# Nanobody substitutions against a UPF0033 domain protein

The target is a UPF0033 domain-containing protein from unclassified Desulfobacteraceae.

Target sequence, possibly one domain of the protein: MKRLEDAEKKSDRVLDLRGWSCPWCILKAKSLLLRMSKGQILEVLSTDPEAQINFPLILKKSKDRVIKVEQHKEYFHLFLLRG

Starting nanobody, numbered sequentially rather than by an antibody scheme: QVQLVESGGGSVQAGGSLRLSCAASGNLSGLLVMGWFRQAPGKEREGVAALFSFLGSLYYADSVKGRFTVSLDNAKNTVYLQMNSLKPEDTALYYCAALYANPDSGDDPGDVLLYWGQGTQVTVSA

The two are predicted to dock like this:
Amino acid sequence: MKRLEDAEKKSDRVLDLRGWSCPWCILKAKSLLLRMSKGQILEVLSTDPEAQINFPLILKKSKDRVIKVEQHKEYFHLFLLRG
Amino acid sequence: QVQLVESGGGSVQAGGSLRLSCAASGNLSGLLVMGWFRQAPGKEREGVAALFSFLGSLYYADSVKGRFTVSLDNAKNTVYLQMNSLKPEDTALYYCAALYANPDSGDDPGDVLLYWGQGTQVTVSA
Repeated sequence: MKRLEDAEKKSDRVLDLRGWSCPWCILKAKSLLLRMSKGQILEVLSTDPEAQINFPLILKKSKDRVIKVEQHKEYFHLFLLRG
Repeated sequence: QVQLVESGGGSVQAGGSLRLSCAASGNLSGLLVMGWFRQAPGKEREGVAALFSFLGSLYYADSVKGRFTVSLDNAKNTVYLQMNSLKPEDTALYYCAALYANPDSGDDPGDVLLYWGQGTQVTVSA
């Protein structure tokens, strides 16, 4: 039975990269994205402010997209669409 | 389209040094990130050192900072990992990895592709 609150979650996979610096975060995320089906969403947890700049720059050279960023007090979530 | 070939692995005693090479067969102009990973038996592959060539930034895992240095020789299409003050816990299979922008030849953007080398073994004796 699905929880009703989980219907609002928009990710198919979660990758926790808190404490990881770019470009490690990008390499790990892209490795997982490449194994995901078109239209799936990868949620990345990160503490590296460069990730918010570098993910869009790298992914825009492909069909993958950063579709959402959620800020939290000490970390943030990046939602990456597999294109 | 791109091949990565590692070399320079071997056996060395603790405190020693090794220099790994990762030669790329192809044009580095599409290169976005070039990095080194390692994997010890029974452990997950972990990042070691990387060059974000788009910005010229260098990155190191905390466990290797001050001991390892990554550098690029554009003329030889080769990335190096200089490993100094080696410890037994540095023993692992070391992989070179690269993200390349594969330029689109039509209406669609291309993709960013991930390439891996075959790995080169580093063994550090106590």

Every structure here is predicted, and every verdict on binding is computed from those structures rather than measured.

## 1. L32F and D108V

The first variant enlarges the nanobody's L32 in CDR1 to an aromatic ring and replaces its acidic D108 in CDR3 with valine. Neither old residue has assignable contacts, because the starting sequence, our initial working design, cannot be placed reliably on the target.

The pair is computed to be unfavorable. Placement remains uncertain, so contacts cannot explain the result.

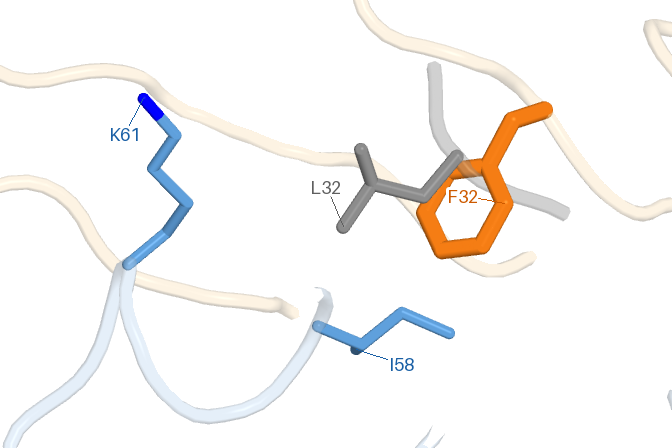
L32F near target I58 and K61, with the old side chain in gray, the new one in orange and target residues in blue. These views use one predicted model apiece and draw its polar contacts as dashes; some don't hold up in repeat predictions, and the text doesn't count them.

## 2. L32V and D111F

Here L32 shrinks to valine, while D111 in CDR3 trades its carboxylate for a phenyl ring. Neither has a known partner.

This is a predicted loss. The variant also lacks a dependable binding mode, and neither substitution can be singled out as the cause.

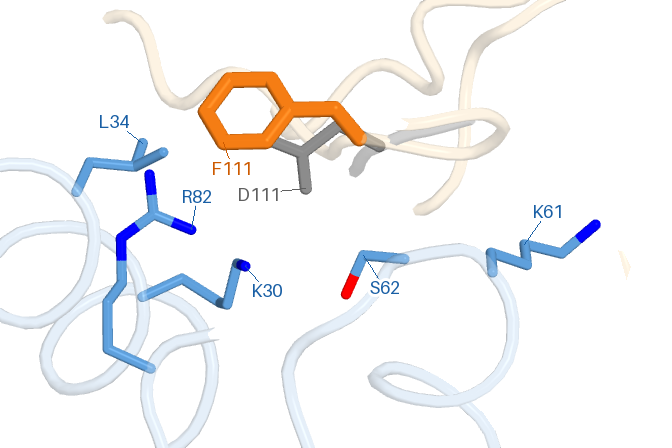
D111F with target K30, L34, K61, S62 and R82.

## 3. L32N and A101P

L32 becomes a polar amide of similar size, and A101 in CDR3 becomes proline, which restricts the backbone. What the old residues touch is unresolved.

The variant is a poorer predicted binder. Its position on the target is too uncertain to suggest why.

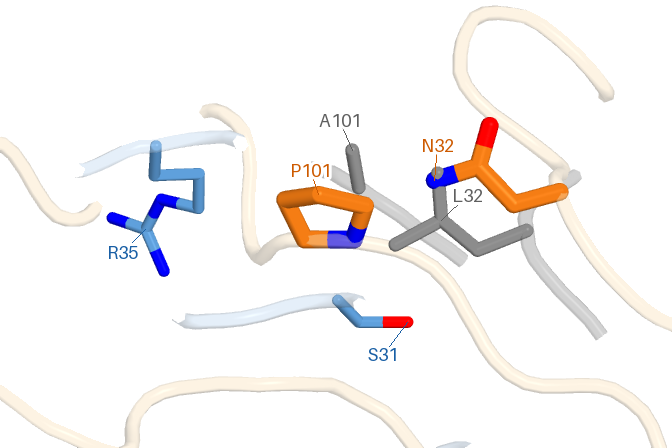
L32N and A101P with target S31 and R35, the old binder overlaid on the new pose.

## 4. A50W and L114M

The small A50 of CDR2 grows into tryptophan, and the branched L114 of CDR3 becomes a flexible methionine. Neither starts with defined contacts.

Together they are predicted to be deleterious. Both new side chains could bury hydrophobic surface, but no reliable interface emerges.

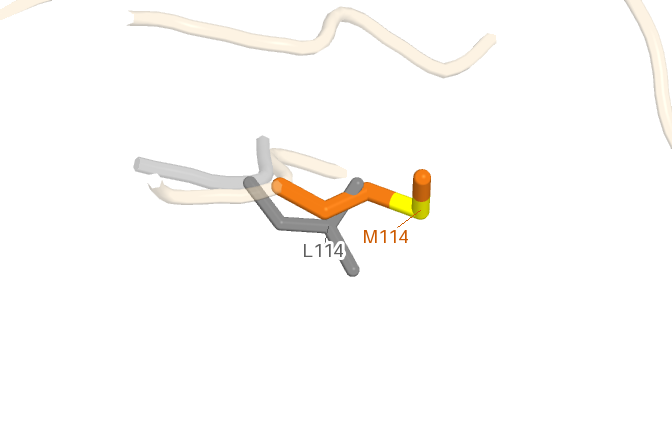
L114M, with the old binder overlaid on the new pose and no target residue near enough to draw.

## 5. D111Y and L114N

Both substitutions fall in CDR3, at positions without established partners. Tyrosine removes the charge of D111, and asparagine makes position 114 polar.

The outcome is a predicted loss. The nanobody's orientation stays unsettled, leaving the cause open.

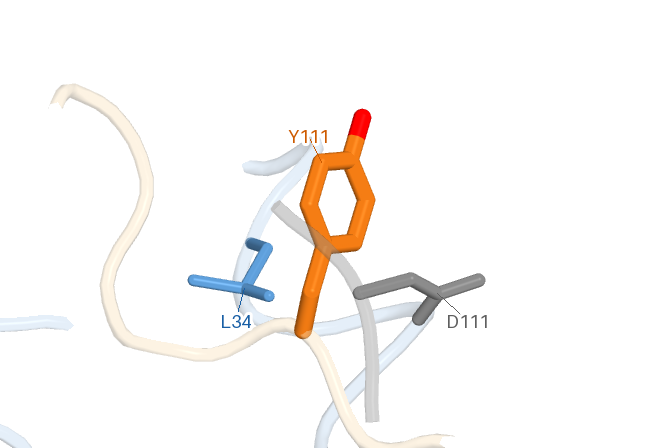
D111Y with target L34, the old binder overlaid on the new pose.

## 6. A50P and L114R

Proline removes the backbone NH at position 50, and arginine puts a long cationic side chain in place of L114. The old residues have no identifiable contacts.

This combination is predicted to be damaging. With no trustworthy complex, we cannot tell a disturbed backbone from a poorly placed charge.

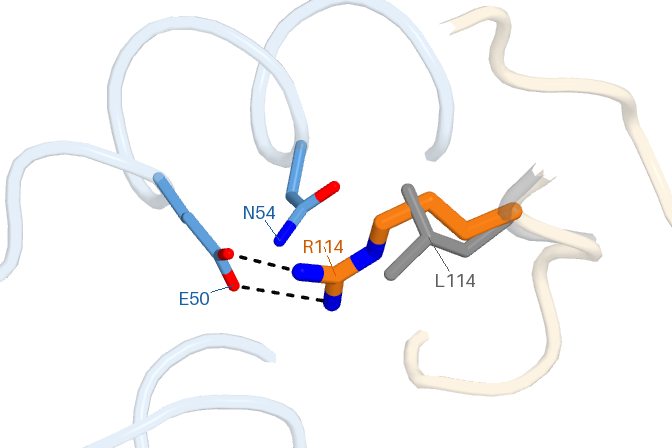
L114R with target E50 and N54, the old binder overlaid on the new pose.

## 7. V33S and G110A

V33 in CDR1 becomes a smaller, polar serine, while G110 in CDR3 gains a methyl group and loses some backbone freedom. Their target neighbors are undetermined.

These modest changes are computed to be unfavorable. The model again offers no credible contacts to interpret.

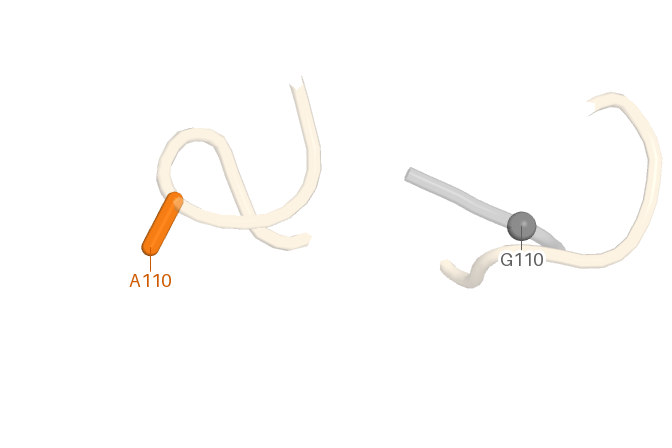
G110A, with the old binder overlaid on the new pose and no target residue within drawing range.

## 8. D108R and G110Q

This variant reverses the charge at position 108 and gives position 110 a polar side chain. Neither old CDR3 residue has a known contact.

It is a poorer predicted binder than the working design. Both new residues can donate hydrogen bonds, but the docking is too doubtful to identify acceptors on the target.

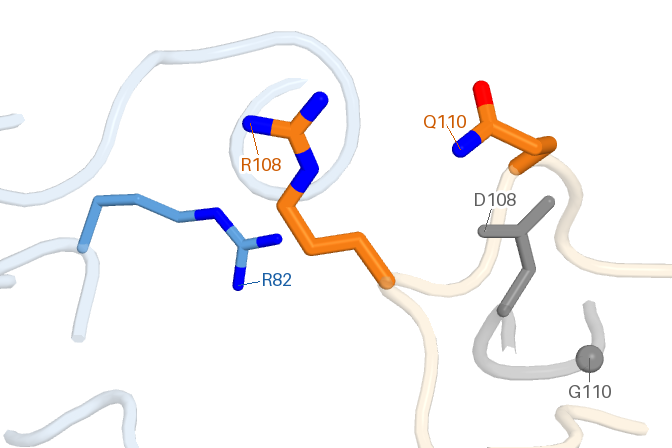
G110Q and D108R with target R82, the old binder overlaid on the new pose.

## 9. Y59H and L99R

Y59 in CDR2 exchanges its phenol for a smaller imidazole, and the hydrophobic L99 in CDR3 becomes charged. Neither can yet be matched to a target residue.

The pair is predicted to be deleterious. How the variant meets the target is unclear, as is the reason for the loss.

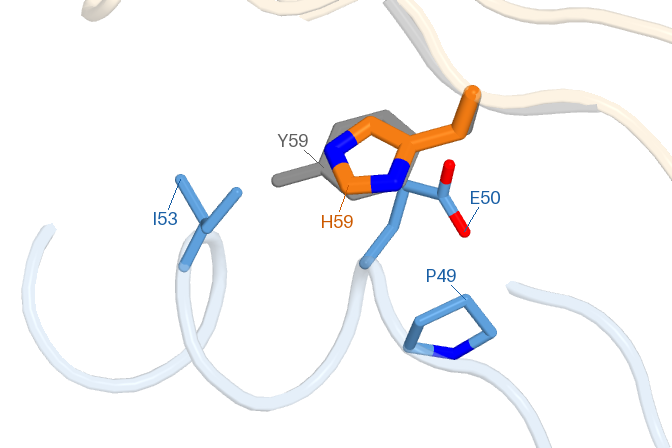
Y59H with target P49, E50 and I53, the old binder overlaid on the new pose.

## 10. L99T and D108S

Two CDR3 residues with unresolved contacts, L99 and D108, give way to small hydroxyl-bearing side chains. This removes hydrophobic bulk at one site and negative charge at the other.

A predicted loss follows, with no well-defined interface to account for it.

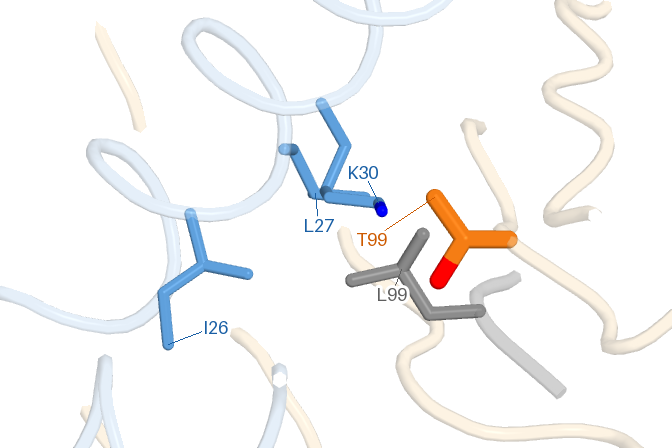
L99T with target I26, L27 and K30.

## 11. A50H and P109E

Histidine adds a polar ring at position 50, and glutamate replaces the rigid P109 in CDR3. Neither original residue has a defined partner.

The variant is computed to be unfavorable. Freeing a proline may loosen a loop, but the uncertain model cannot show whether that matters here.

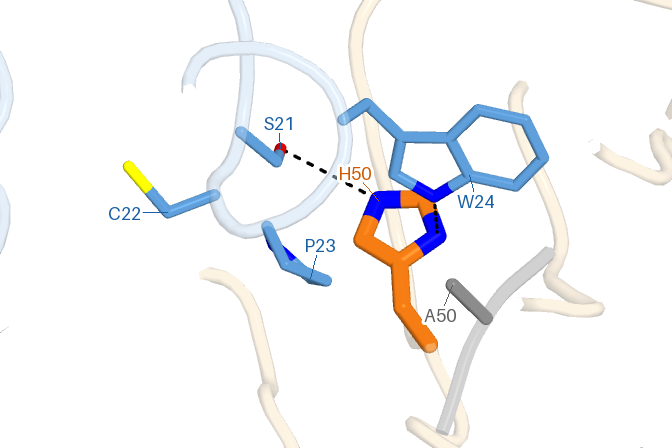
A50H with target S21, C22, P23 and W24.

## 12. D111E and V112F

Two adjacent CDR3 residues, both without assignable contacts, grow larger. Position 111 keeps its charge on a longer arm, and position 112 becomes aromatic.

The changes are predicted to be damaging. No dependable binding mode appears, so the contacts give no explanation.

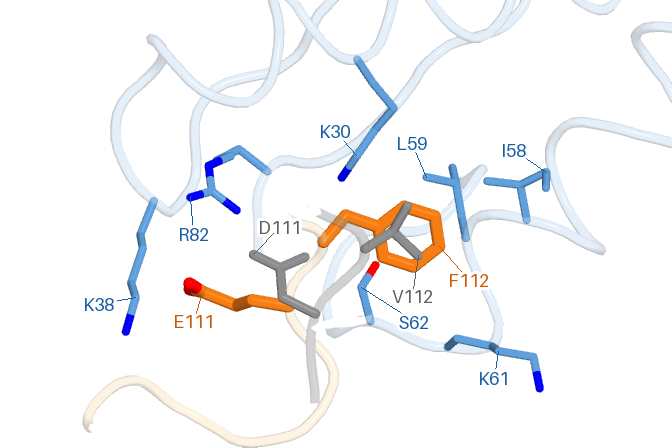
V112F and D111E with target K30, K38, I58, L59, K61, S62 and R82.

## 13. L55R and L114V

L55 in CDR2 becomes arginine, and L114 in CDR3 shortens to valine. As in the rest of the working design, their contacts are undetermined.

The result is a large predicted gain, and this variant becomes the working design. The nanobody now has a defined position on the target. Its R55 hydrogen bonds to target N54, while its V114 rests against target K30 and L34.

Arginine supplies hydrogen-bond donors that leucine lacks, and a compact valine plausibly suits the surface formed by a leucine and the aliphatic stem of a lysine. Methionine, asparagine and arginine at 114 all appeared in poorer variants, but each had a different companion substitution. We therefore cannot divide the credit between R55 and V114.

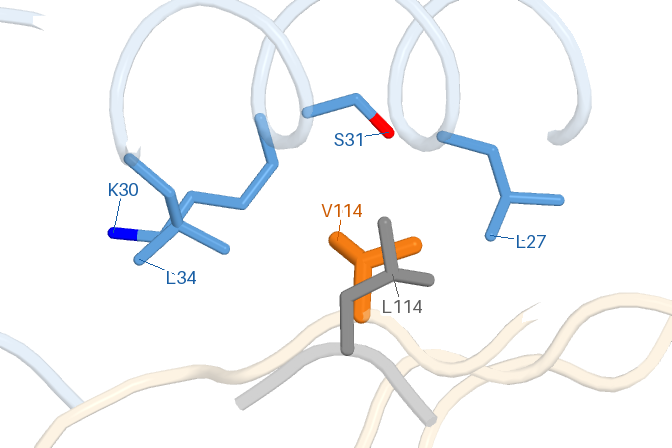
L114V with target L27, K30, S31 and L34.

## 14. F52D and L113K

Two hydrophobic nanobody residues become charged. F52 in CDR2 lies against target N54, and L113 in CDR3 only grazes target L34.

The pair is predicted to be strongly deleterious, so the working design is unchanged. The defined binding mode disappears. Aspartate cannot reproduce the broad face of a phenyl ring, which may remove useful packing, although lysine at 113 could equally be responsible.

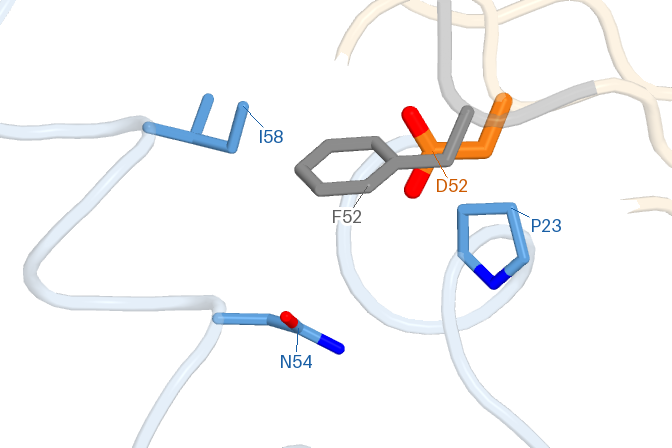
F52D with target P23, N54 and I58.

## 15. F54V and G110R

The nanobody's F54 in CDR2, which has no consistent target contact, shrinks to valine. Its G110 in CDR3, which lightly brushes target K61, S62 and K63, becomes arginine.

This variant is a much better predicted binder and takes over as the working design. V54 now contacts target L57, and the neighboring R55 gains contact with that leucine too. R110 lies along target K61, S62 and K63 and hydrogen bonds to the backbone of S62.

The smaller residue at 54 may let CDR2 settle against the target helix. Arginine probably offers reach and backbone hydrogen bonding that outweigh its closeness to the positive K63. Alanine and glutamine at 110 accompanied losses in the starting background, so merely adding a side chain is no guarantee. Neither of the present substitutions is tested alone.

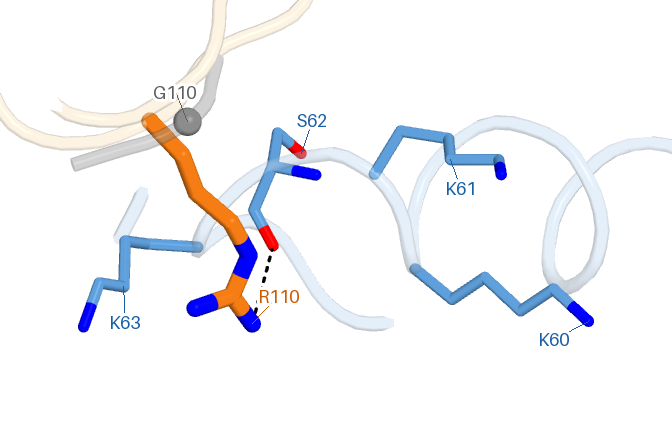
G110R with target K60, K61, S62 and K63.

## 16. L32F and L99V

The nanobody's L32, which sits against target I58 and K61, becomes larger. Its L99, which contacts target I26, L27 and K30, becomes smaller.

The outcome is a large predicted loss, and neither substitution is kept. The nanobody can no longer be placed reliably. Phenylalanine may crowd its site, or valine may fall short of the hydrophobic patch. Every variant replacing either leucine has fared worse, which suggests that their shape matters, although each also carried a second change.

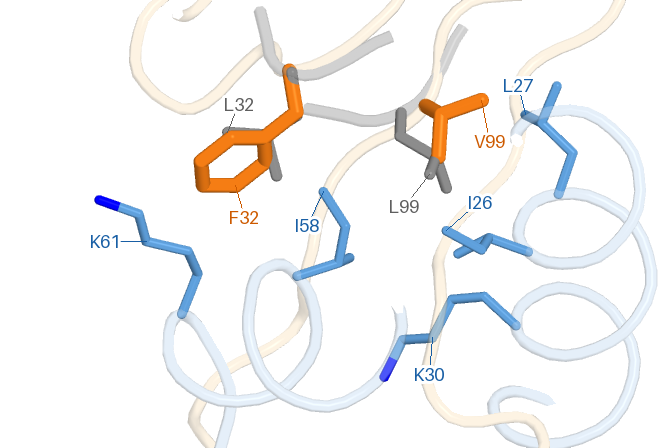
L99V and L32F with target I26, L27, K30, I58 and K61, the variant overlaid on the earlier design's pose.

## 17. P109S and V112N

Both CDR3 substitutions introduce polar side chains. P109 has only marginal contact with target K63, whereas V112 nestles among target K30, I58, K61 and S62.

The pair is predicted to be neutral, and the working design stays as it is. S109 makes no persistent contact, and N112 only skims target K30, L34, I58, K61 and S62. The nanobody's L99 shifts from target I26 and L27 to I58, and its R110 loses contact with target K61.

The interface seems able to rearrange around a modestly sized polar residue at 112. The contacts do not explain why the looser packing costs so little.

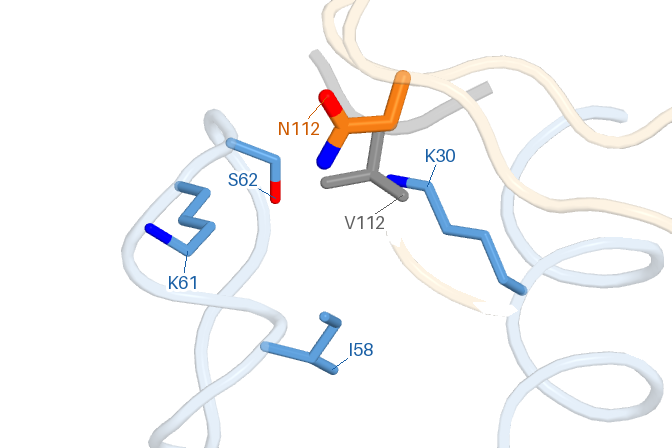
V112N with target K30, I58, K61 and S62.

## 18. F52V and L113K

In the present working design, the nanobody's F52 spans target P23, I26, N54 and I58, while its L113 just reaches target L34. The variant puts a small hydrophobic residue at 52 and lysine at 113.

It is computed to be highly unfavorable, and the binding mode again becomes uncertain. Both valine and aspartate at 52 accompany large losses, consistent with a need for the ring's size as well as its hydrophobicity. However, both variants also contain L113K, which could cause both losses, perhaps by adding positive charge near a lysine-rich surface.

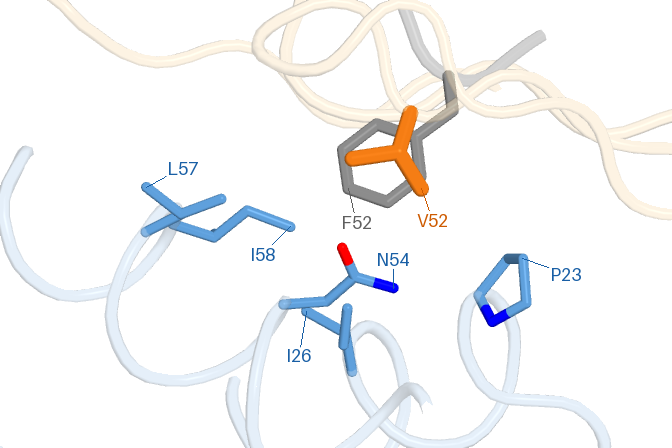
F52V with target P23, I26, N54, L57 and I58.

## What the target wants from a binder

The best design is variant 15, which carries F54V, L55R, G110R and L114V. It is a far better predicted binder than the start, with a moderately confident modelled interface.

Final sequence: QVQLVESGGGSVQAGGSLRLSCAASGNLSGLLVMGWFRQAPGKEREGVAALFSVRGSLYYADSVKGRFTVSLDNAKNTVYLQMNSLKPEDTALYYCAALYANPDSGDDPRDVLVYWGQGTQVTVSA

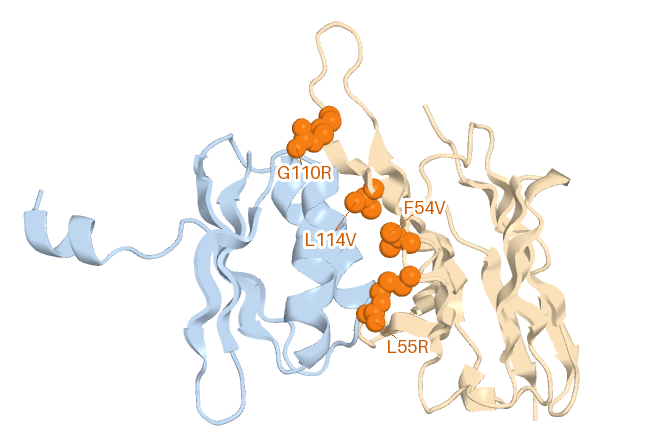
The whole final complex, with the target in pale blue, the binder in pale orange and side chains that differ from the start as orange spheres.

The predictions favor hydrophobic coverage of the target's helical surface. Nanobody V33, framework F37, A50, Y59 and A97 together cover target W20, P23, W24 and L27. Nanobody F52 bridges target P23, I26, N54 and I58, and L99 meets target I26, L27 and K30, while L32 lies against target I58 and K61. An aromatic ring at 52 and leucines at 32 and 99 are the best-supported choices. Compact valines at 54 and 114 suit target L57 and the K30/L34 surface, respectively.

Polar contacts complete the modelled interface. Nanobody R55 forms a salt bridge with target E50 and a hydrogen bond with N54, and nanobody Y59 also hydrogen bonds to E50. In CDR3, R110 reaches the backbone of target S62, and D111 forms salt bridges with target K30 and R82 despite lying near the acidic D64. This favors arginines at 55 and 110 and aspartate at 111. Positions 109 and 112 appear more permissive, accepting serine and asparagine together.

The predictions argue against shrinking F52 or adding lysine at 113, replacing L32 or L99, and placing larger side chains at A50. Because every variant changes two residues, and many losses arise without a reliable model of the complex, these cautions apply most firmly to the combinations actually tried.